Side-chain replacements in a minibinder against an MxaD family protein

The starting design was a 74-residue minibinder that laid its third helix across the target, an MxaD family protein from Pseudomonadales. All structures and binding effects described here were model predictions, and experiments might show otherwise.

Target sequence: MEEVTVRQTFPHAAAKVWQITGDFGGLKNWLPGVVSCTVQGEGARDQGGNALRVVQLLDGSVARESLESFDATRMHYVYAIKEAKGFSPEQQFSASFQVSPLAPDGCEVIWIARFSVPGDLSQEKIDKARQRVVQMYQFFLGHLATVL

Starting binder sequence: EEEEDEDEDFVDRFYRAVERAIRRGLSEEEIEEALRRLAEEEDDEDPIAVFLRNIIIIALLAIAVKRLRRRRRR

This is the structural model for those sequences.
């Protein structure tokens, strides 16, 4: 399992950023390329729930992502990709998303991806995949800054 | 032969391609084709790399389309 961490600070209160990013069905409001996002079911899996967000993308494809854990007090949740275009049944991809207050003001977003790679994938290709996740998250957080 | 392109951020390369296309006045369809062509140059065979590339392209195309539609409505 590979793990990458992306952090970015924002000159906004944590609660303001969480209001947008902590809405599990609200991806359309801050992620470019999301045409629609609807939530089926309720609650996080670690609490016996079955919430699943169905994300329609600009290319016409649909991604399905489960809510694994959710803690609004900590402003933290974990999701997992269950289905996406080009995603094989063996592929595992999950991520945690957290907003943390900073003193004296502002906040930090911490986005951590955990994903499997094929057992025969070269280290060069593993490093490329890790770099793409980092770049993707950095791009998305840069876009988030424009909607706050 | 050491080229700076190999050290260049994947997202930055695609973002600059979008910027060039917008400055040249290309249509939404032309920008999508340019991104698709650039993606084919990546020669990705690994499923996770392909998946990540596609997400980035979708996001960049969405930004480009929004920018073009704002310009044409003015």
């Amino acid at each position: 399992m590979e793990e990458v961490t992306v952090r970015q600070t924002f000159p906004h209160a944590a609660a303001k950023v969480w209001q947008i990013t902590g809405d599990f069905g609200g991806l359309k409001n801050w992620l470019p390329g999301v045409v629609s996002c609807t939530v089926q079911g309720e609650g996080a899996r670690d609490q016996g729930g079955n919430a699943l967000r169905v994300v329609q993308l600009l290319d016409g494809s649909v991604a399905r992502e489960s809510l694994e854990s959710f803690d609004a007090t900590r402003m933290h949740y974990v999701y997992a990709i269950k289905e996406a275009k080009g995603f094989s049944p063996e592929q595992q991809f999950s991520a945690s998303f957290q907003v943390s207050p900073l003193a004296p003001d502002g906040c930090e977003v911490i986005w951590i991806a955990r994903f499997s790679v094929p057992g025969d994938l070269s280290q060069e290709k593993i490093d490329k995949a890790r770099q793409r996740v980092v770049q993707m998250y950095q791009f998305f957080l840069g876009h988030l800054a424009t909607v706050l | 032969e050491e080229e700076e392109d190999e050290d260049e951020d994947f997202v930055d390369r695609f973002y600059r391609a979008v910027e060039r296309a917008i400055r040249r006045g290309l249509s939404e369809e032309e920008i999508e084709e340019a991104l698709r062509r650039l993606a084919e140059e990546e020669d990705d065979e690994d499923p996770i790399a392909v998946f990540l590339r596609n997400i980035i392209i979708i996001a960049l195309l969405a930004i480009a389309v929004k920018r073009l539609r704002r310009r044409r409505r003015r």

Along that third helix, binder residues I48 and F51 met target strands and loops around F115, I81 and F87. Binder L52, I55, I56, L60 and I63 lay against a helical stretch of the target bearing M136, F139, F140 and H143, while A59 and A62 faced the target loop at P32. To one side, F10 and V11 of the binder's first helix rested near target Q135, and an acidic binder loop formed salt bridges through E42 and D44 to target R132. Each mutant was built on, and compared with, the best design so far, called the parent sequence.

The first mutant carried A59→Y, and the predicted verdict was detrimental. In the binder's third helix, A59 had fitted against target P32 and F139. Tyrosine kept those partners and reached target L31, G33, V34 and F140, but binder I55 lost target F140 and binder I58 lost target G33. The ring probably made room for itself at its neighbors' expense, so touching more of the target did not mean fitting it better.

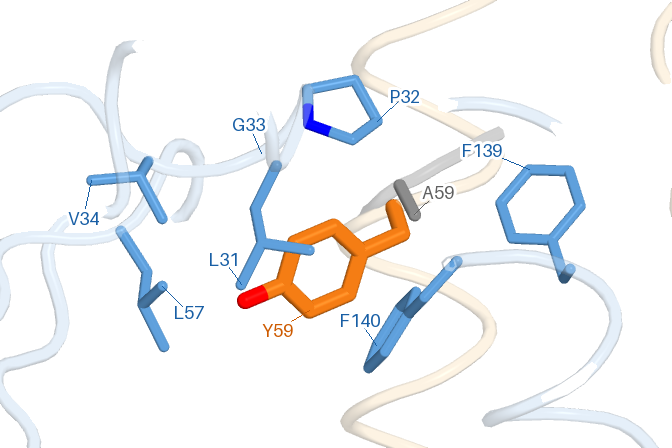
A59→Y near target P32, F139 and F140, with the old side chain in gray, the new one in orange and target residues in blue. In every panel, a dashed line is a polar contact in that particular model; some don't hold up in repeat predictions, and the text doesn't count them.

A59→E, at the same position, amounted to a severe downgrade in predicted binding. The mutant could not be placed reliably on the target, so its contacts could not be read. A plausible inference was that a carboxylate was costly to bury among proline and phenylalanine side chains. Both replacements were also larger than alanine, and the parent sequence kept A59.

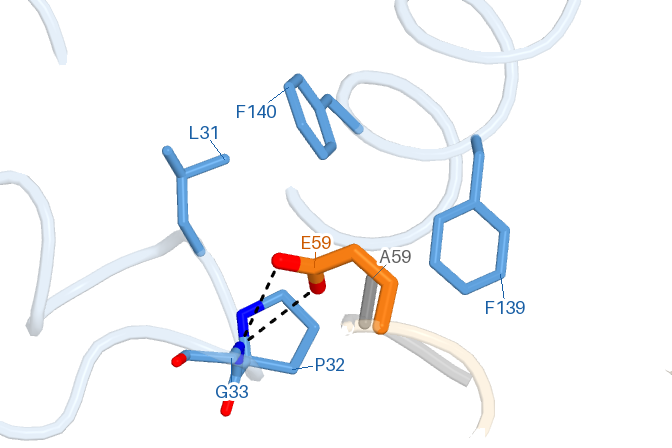
A59→E beside target P32, G33, F139 and F140.

Introduced into the parent sequence, E42→W produced a predicted loss in binding. In the binder's acidic loop, tryptophan exchanged the salt bridge with target R132 for packing against that arginine. Meanwhile, the backbone hydrogen bond between binder A49 and target R132 disappeared, as did the contact of binder I48 with target Q91. Aromatic rings can lie favorably against arginine, but this bulky one may have disturbed the seating of the nearby helix.

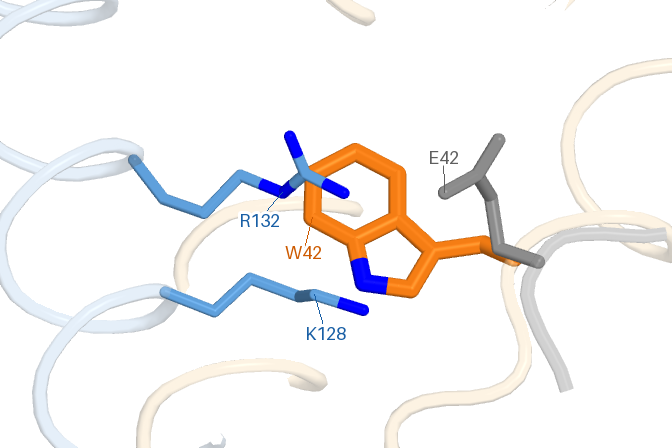
E42→W with target K128 and R132.

Modelled binding under A62→L was badly impaired. Binder A62, in the third helix, had sat against target P32, and with leucine there no trustworthy arrangement of the complex emerged. Since leucine is nonpolar too, size was the likelier problem: the helix may have passed too close to the target loop to admit a longer side chain.

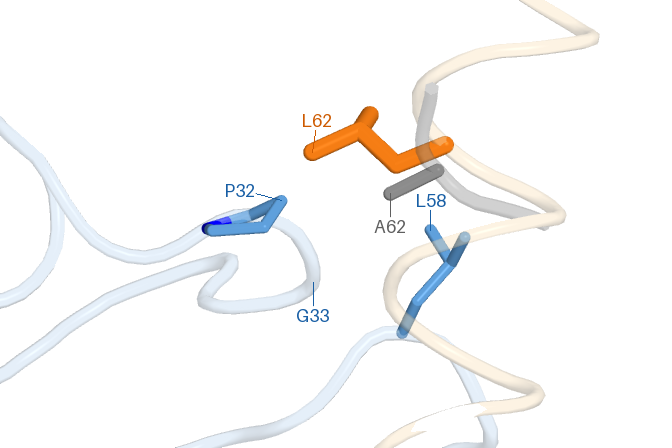
A62→L next to target P32, G33 and L58.

With F51→W, the complex seemed about as tightly bound in the prediction. Tryptophan retained the phenylalanine's contacts with target I81, A84 and F87 and extended to target F93. Binder I48 also picked up target F87, and binder I56 target F139. This hydrophobic patch apparently had room for a larger ring without rewarding it, and F51 stayed in the parent sequence.

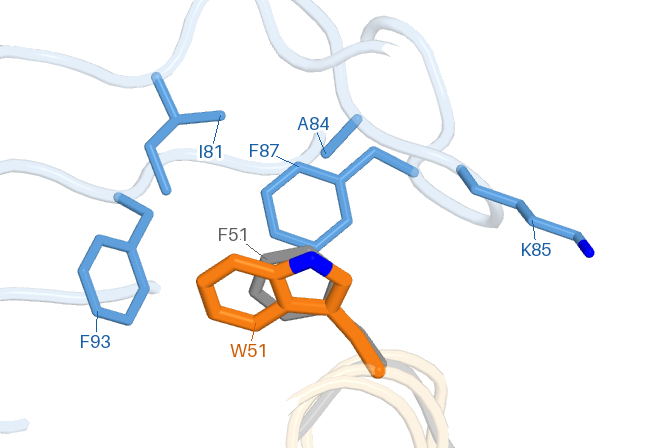
F51→W among target I81, A84, F87 and F93.

L60→I had no appreciable effect on computed binding. Either isomer packed from the binder's third helix against target F139, and a distant backbone hydrogen bond appeared between binder D7 and target Q135. The position seemed to accept either branching pattern in a nonpolar side chain of this size. The replacement was not carried forward.

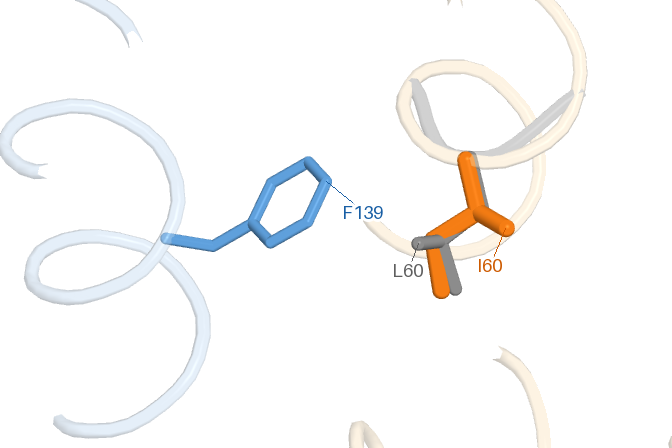
L60→I against target F139.

The next mutant combined E42→A with L60→M, and the predicted verdict was strongly detrimental. Alanine gave up the salt bridge and scarcely reached target R132, whereas methionine still lay against target F139. Leaving the arginine with neither an opposite charge nor a packing partner at binder position 42 was a reasonable suspect. Neither replacement was tried alone, however, so the methionine could not be cleared.

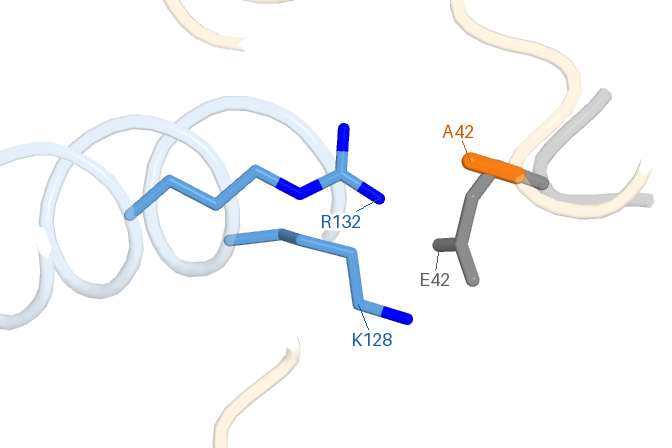
E42→A with target K128 and R132.

V50→R was best thought of as neutral for predicted binding. Although it sat in the binder's third helix, position 50 made no lasting contact with the target as either valine or arginine. Elsewhere, binder I48, A49 and I56 gained packing on target F87, A129 and Q135, respectively, while A49 lost its backbone hydrogen bond to target R132. The new charge was probably tolerated because it lay outside the interface, and the parent sequence remained unchanged.

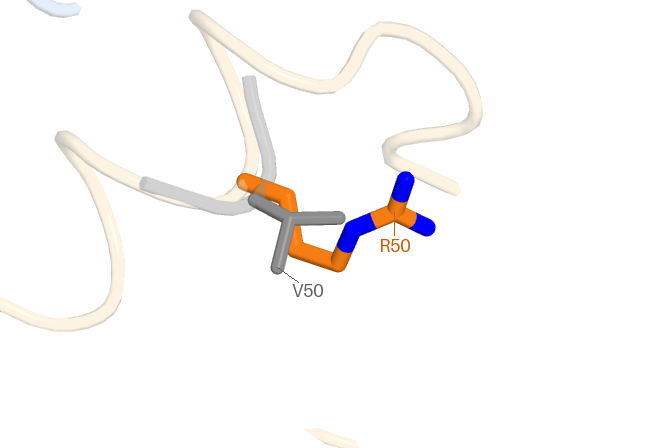
V50→R, with no target residue near enough to be drawn.

Introduced together, D9→N and P47→E produced a predicted gain in binding. At the beginning of the binder's third helix, P47 had only grazed target G86. Glutamate instead packed against target S88 and hydrogen bonded to it, backbone included, while neighboring binder I48 gained target F87. In the loop before the binder's first helix, N9 touched target Q135 just as D9 had. A carboxylate suits a loop that offers hydroxyl and amide donors, which made E47 the more visible explanation, though removing the charge at position 9 could also have helped. This mutant became the parent sequence.

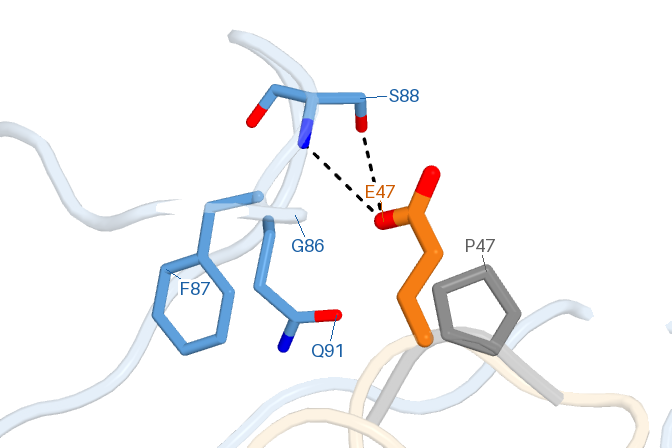
P47→E beside target G86, F87, S88 and Q91.

Under F10→Q with E47→L, binding was predicted to be impaired. In the binder's first helix, Q10 preserved the packing on target R132 and the backbone hydrogen bond to target Q135. Leucine at 47, whose side chain cannot hydrogen bond, merely brushed target G86 and S88. The binder also lost the salt bridge from D44 to target K128, the packing of I48 on target F115 and the backbone bond between A49 and target R132. The result fitted a role for polar contacts at position 47, but did not separate that from the loss of the ring at 10.

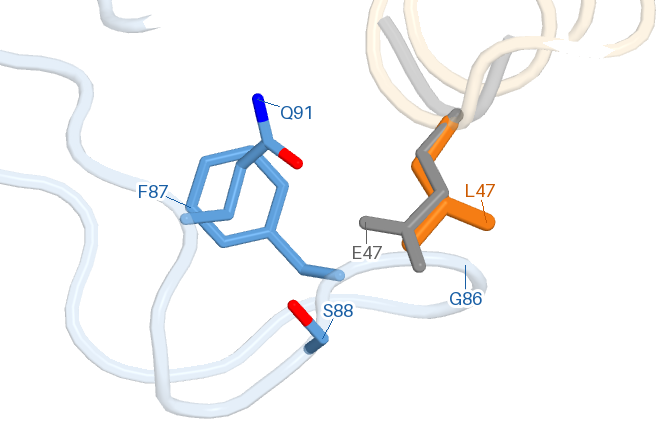
E47→L near target G86, F87, S88 and Q91.

With V11→A and R53→Q, the modelled complex seemed far more loosely bound. Binder V11 had packed against target Q135 and F139, and alanine was left with only a backbone hydrogen bond to Q135. In the third helix, Q53 gained a hydrogen bond and packing with target R132, which R53 had hardly reached. Binder A49 also gained packing on that arginine, while binder A59 lost target F140. The loss of valine's nonpolar cover may have outweighed the new contacts, although the pairing left the cause uncertain.

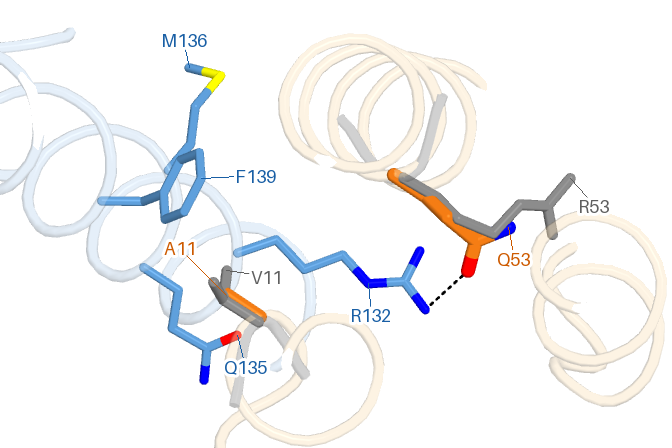
V11→A and R53→Q with target R132, Q135, M136 and F139.

A59→Y, tried this time in the parent sequence containing N9 and E47, was unfavorable in the prediction. Where alanine had touched target P32, F139 and F140, tyrosine again spread onto target L31, G33 and V34 as well. The losses now came at the beginning of the helix, where binder E47 lost its bond to the backbone of target S88 and binder I48 left target F87 and F93. A large side chain at 59 may thus have levered the whole helix slightly out of place.

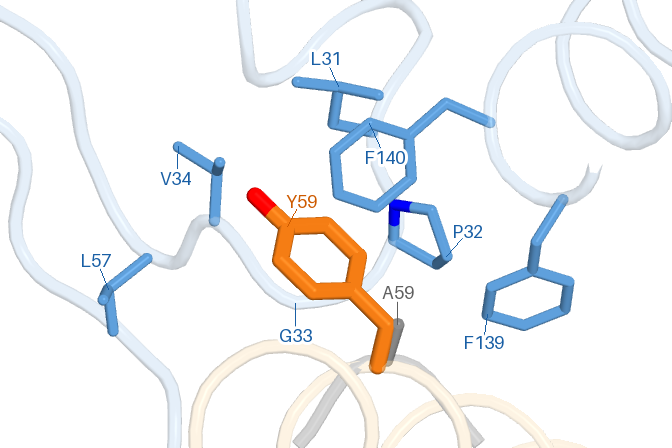
A59→Y amid target L31, P32, G33, V34, F139 and F140.

For the E42→F mutant, the predicted verdict was beneficial. Phenylalanine replaced the salt bridge to target R132 with packing, while binder F10 gained packing on target Q135 and binder I56 on target F139. This came despite binder D44 losing its salt bridge to target K128 and binder R53 approaching the like charge of target R132. The smaller ring may have covered the arginine without the disturbance seen with tryptophan, though the two were tried in different parent sequences. F42 joined N9 and E47 in the parent sequence.

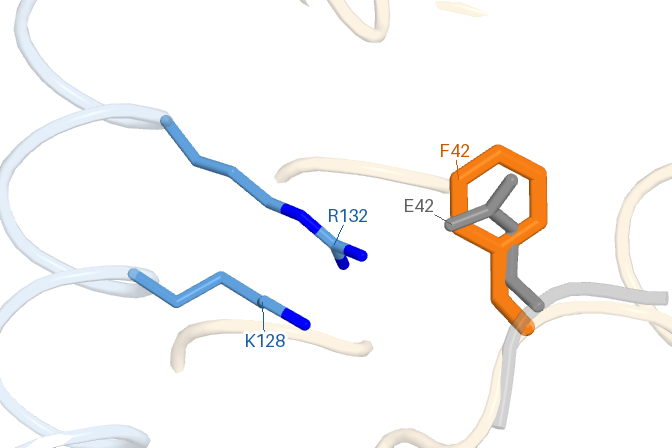
E42→F with target K128 and R132.

The pair I63→V and R67→A amounted to a downgrade in predicted binding. Late in the binder's third helix, I63 had spanned target P32, F139 and H143, but the shorter valine reached only P32. Position 67 had no stable target partner before or after. Binder A59 gained target F139, yet binder F10, F42 and I48 lost their packing on target Q135, R132 and Q91, respectively. The shortening at 63 was the more direct explanation, although an indirect effect of A67 remained possible.

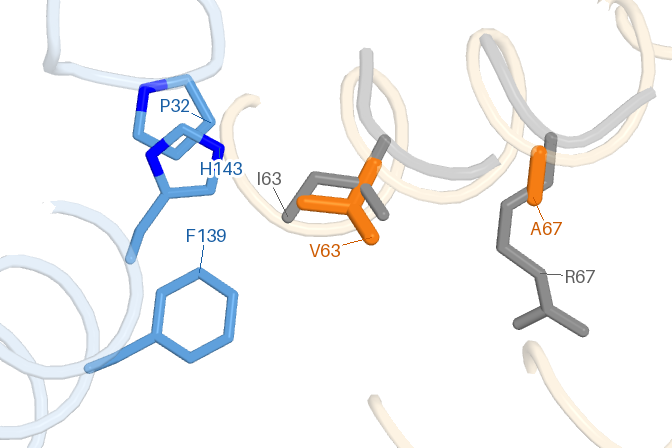
I63→V and R67→A, shown with target P32, F139 and H143.

Introduced into the parent sequence, E45→D and R53→S produced a predicted loss in binding. In the binder's acidic loop, aspartate maintained the salt bridge that E45 made with target K125. Serine removed the positive charge near target R132 but made almost no contact with it. The backbone bond between binder A49 and target R132 was lost, along with the packing of binder I56 on target F139. The contacts at the replaced positions did not explain the decline, and relieving an apparent repulsion was not enough to improve this mutant.

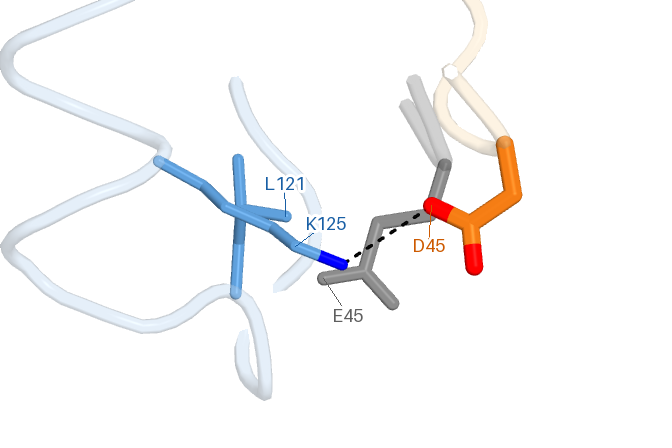
E45→D near target L121 and K125.

Computed binding under F42→Q with L61→Q was impaired. Glutamine at binder position 42 made only glancing contact with target R132, and binder R53 no longer lay close to that arginine. In the third helix, Q61 still touched target L58, but offered a polar amide where leucine had offered hydrocarbon. Either replacement could have weakened nonpolar packing, and neither was kept.

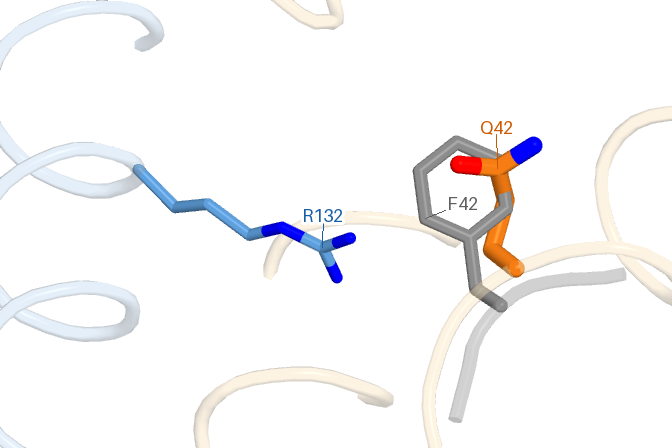
F42→Q beside target R132.

The best design overall therefore carried D9→N, E42→F and P47→E. It was predicted to bind far better than the starting design, with a confidently modelled interface.

Final binder sequence: EEEEDEDENFVDRFYRAVERAIRRGLSEEEIEEALRRLAEEFDDEDEIAVFLRNIIIIALLAIAVKRLRRRRRR

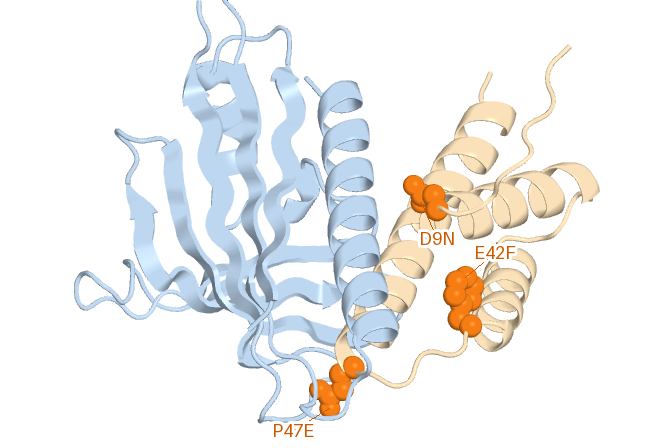
The whole final complex, with the target in pale blue, the binder in pale orange and the side chains that differ from the start as orange spheres.

For this target, the predictions favored a closely seated hydrophobic helix. Binder I48 and F51 covered the patch around target F87, L52, I55, I56 and L60 followed the surface from target M136 to F140, and I58 and L61 met target L58. Tryptophan at 51, isoleucine at 60 and arginine at the noncontacting position 50 were tolerated without gain. Alanine was preferred at binder positions 59 and 62, facing target P32, where every larger replacement tried, charged or not, fared worse.

At the edges, the predictions favored phenylalanine at binder position 42 against target R132, with acidic D44 and E45 pairing with target R132 and K125. On the less certain evidence of paired replacements, they also favored a hydrogen-bonding glutamate at 47 beside target S88, accompanied by N9, and the retention of V11 and I63 against target F139. They argued against crowding the target's P32 loop, trimming nonpolar side chains that covered target F139, and giving position 42 a residue that could neither pair with the target's arginine nor pack neatly against it.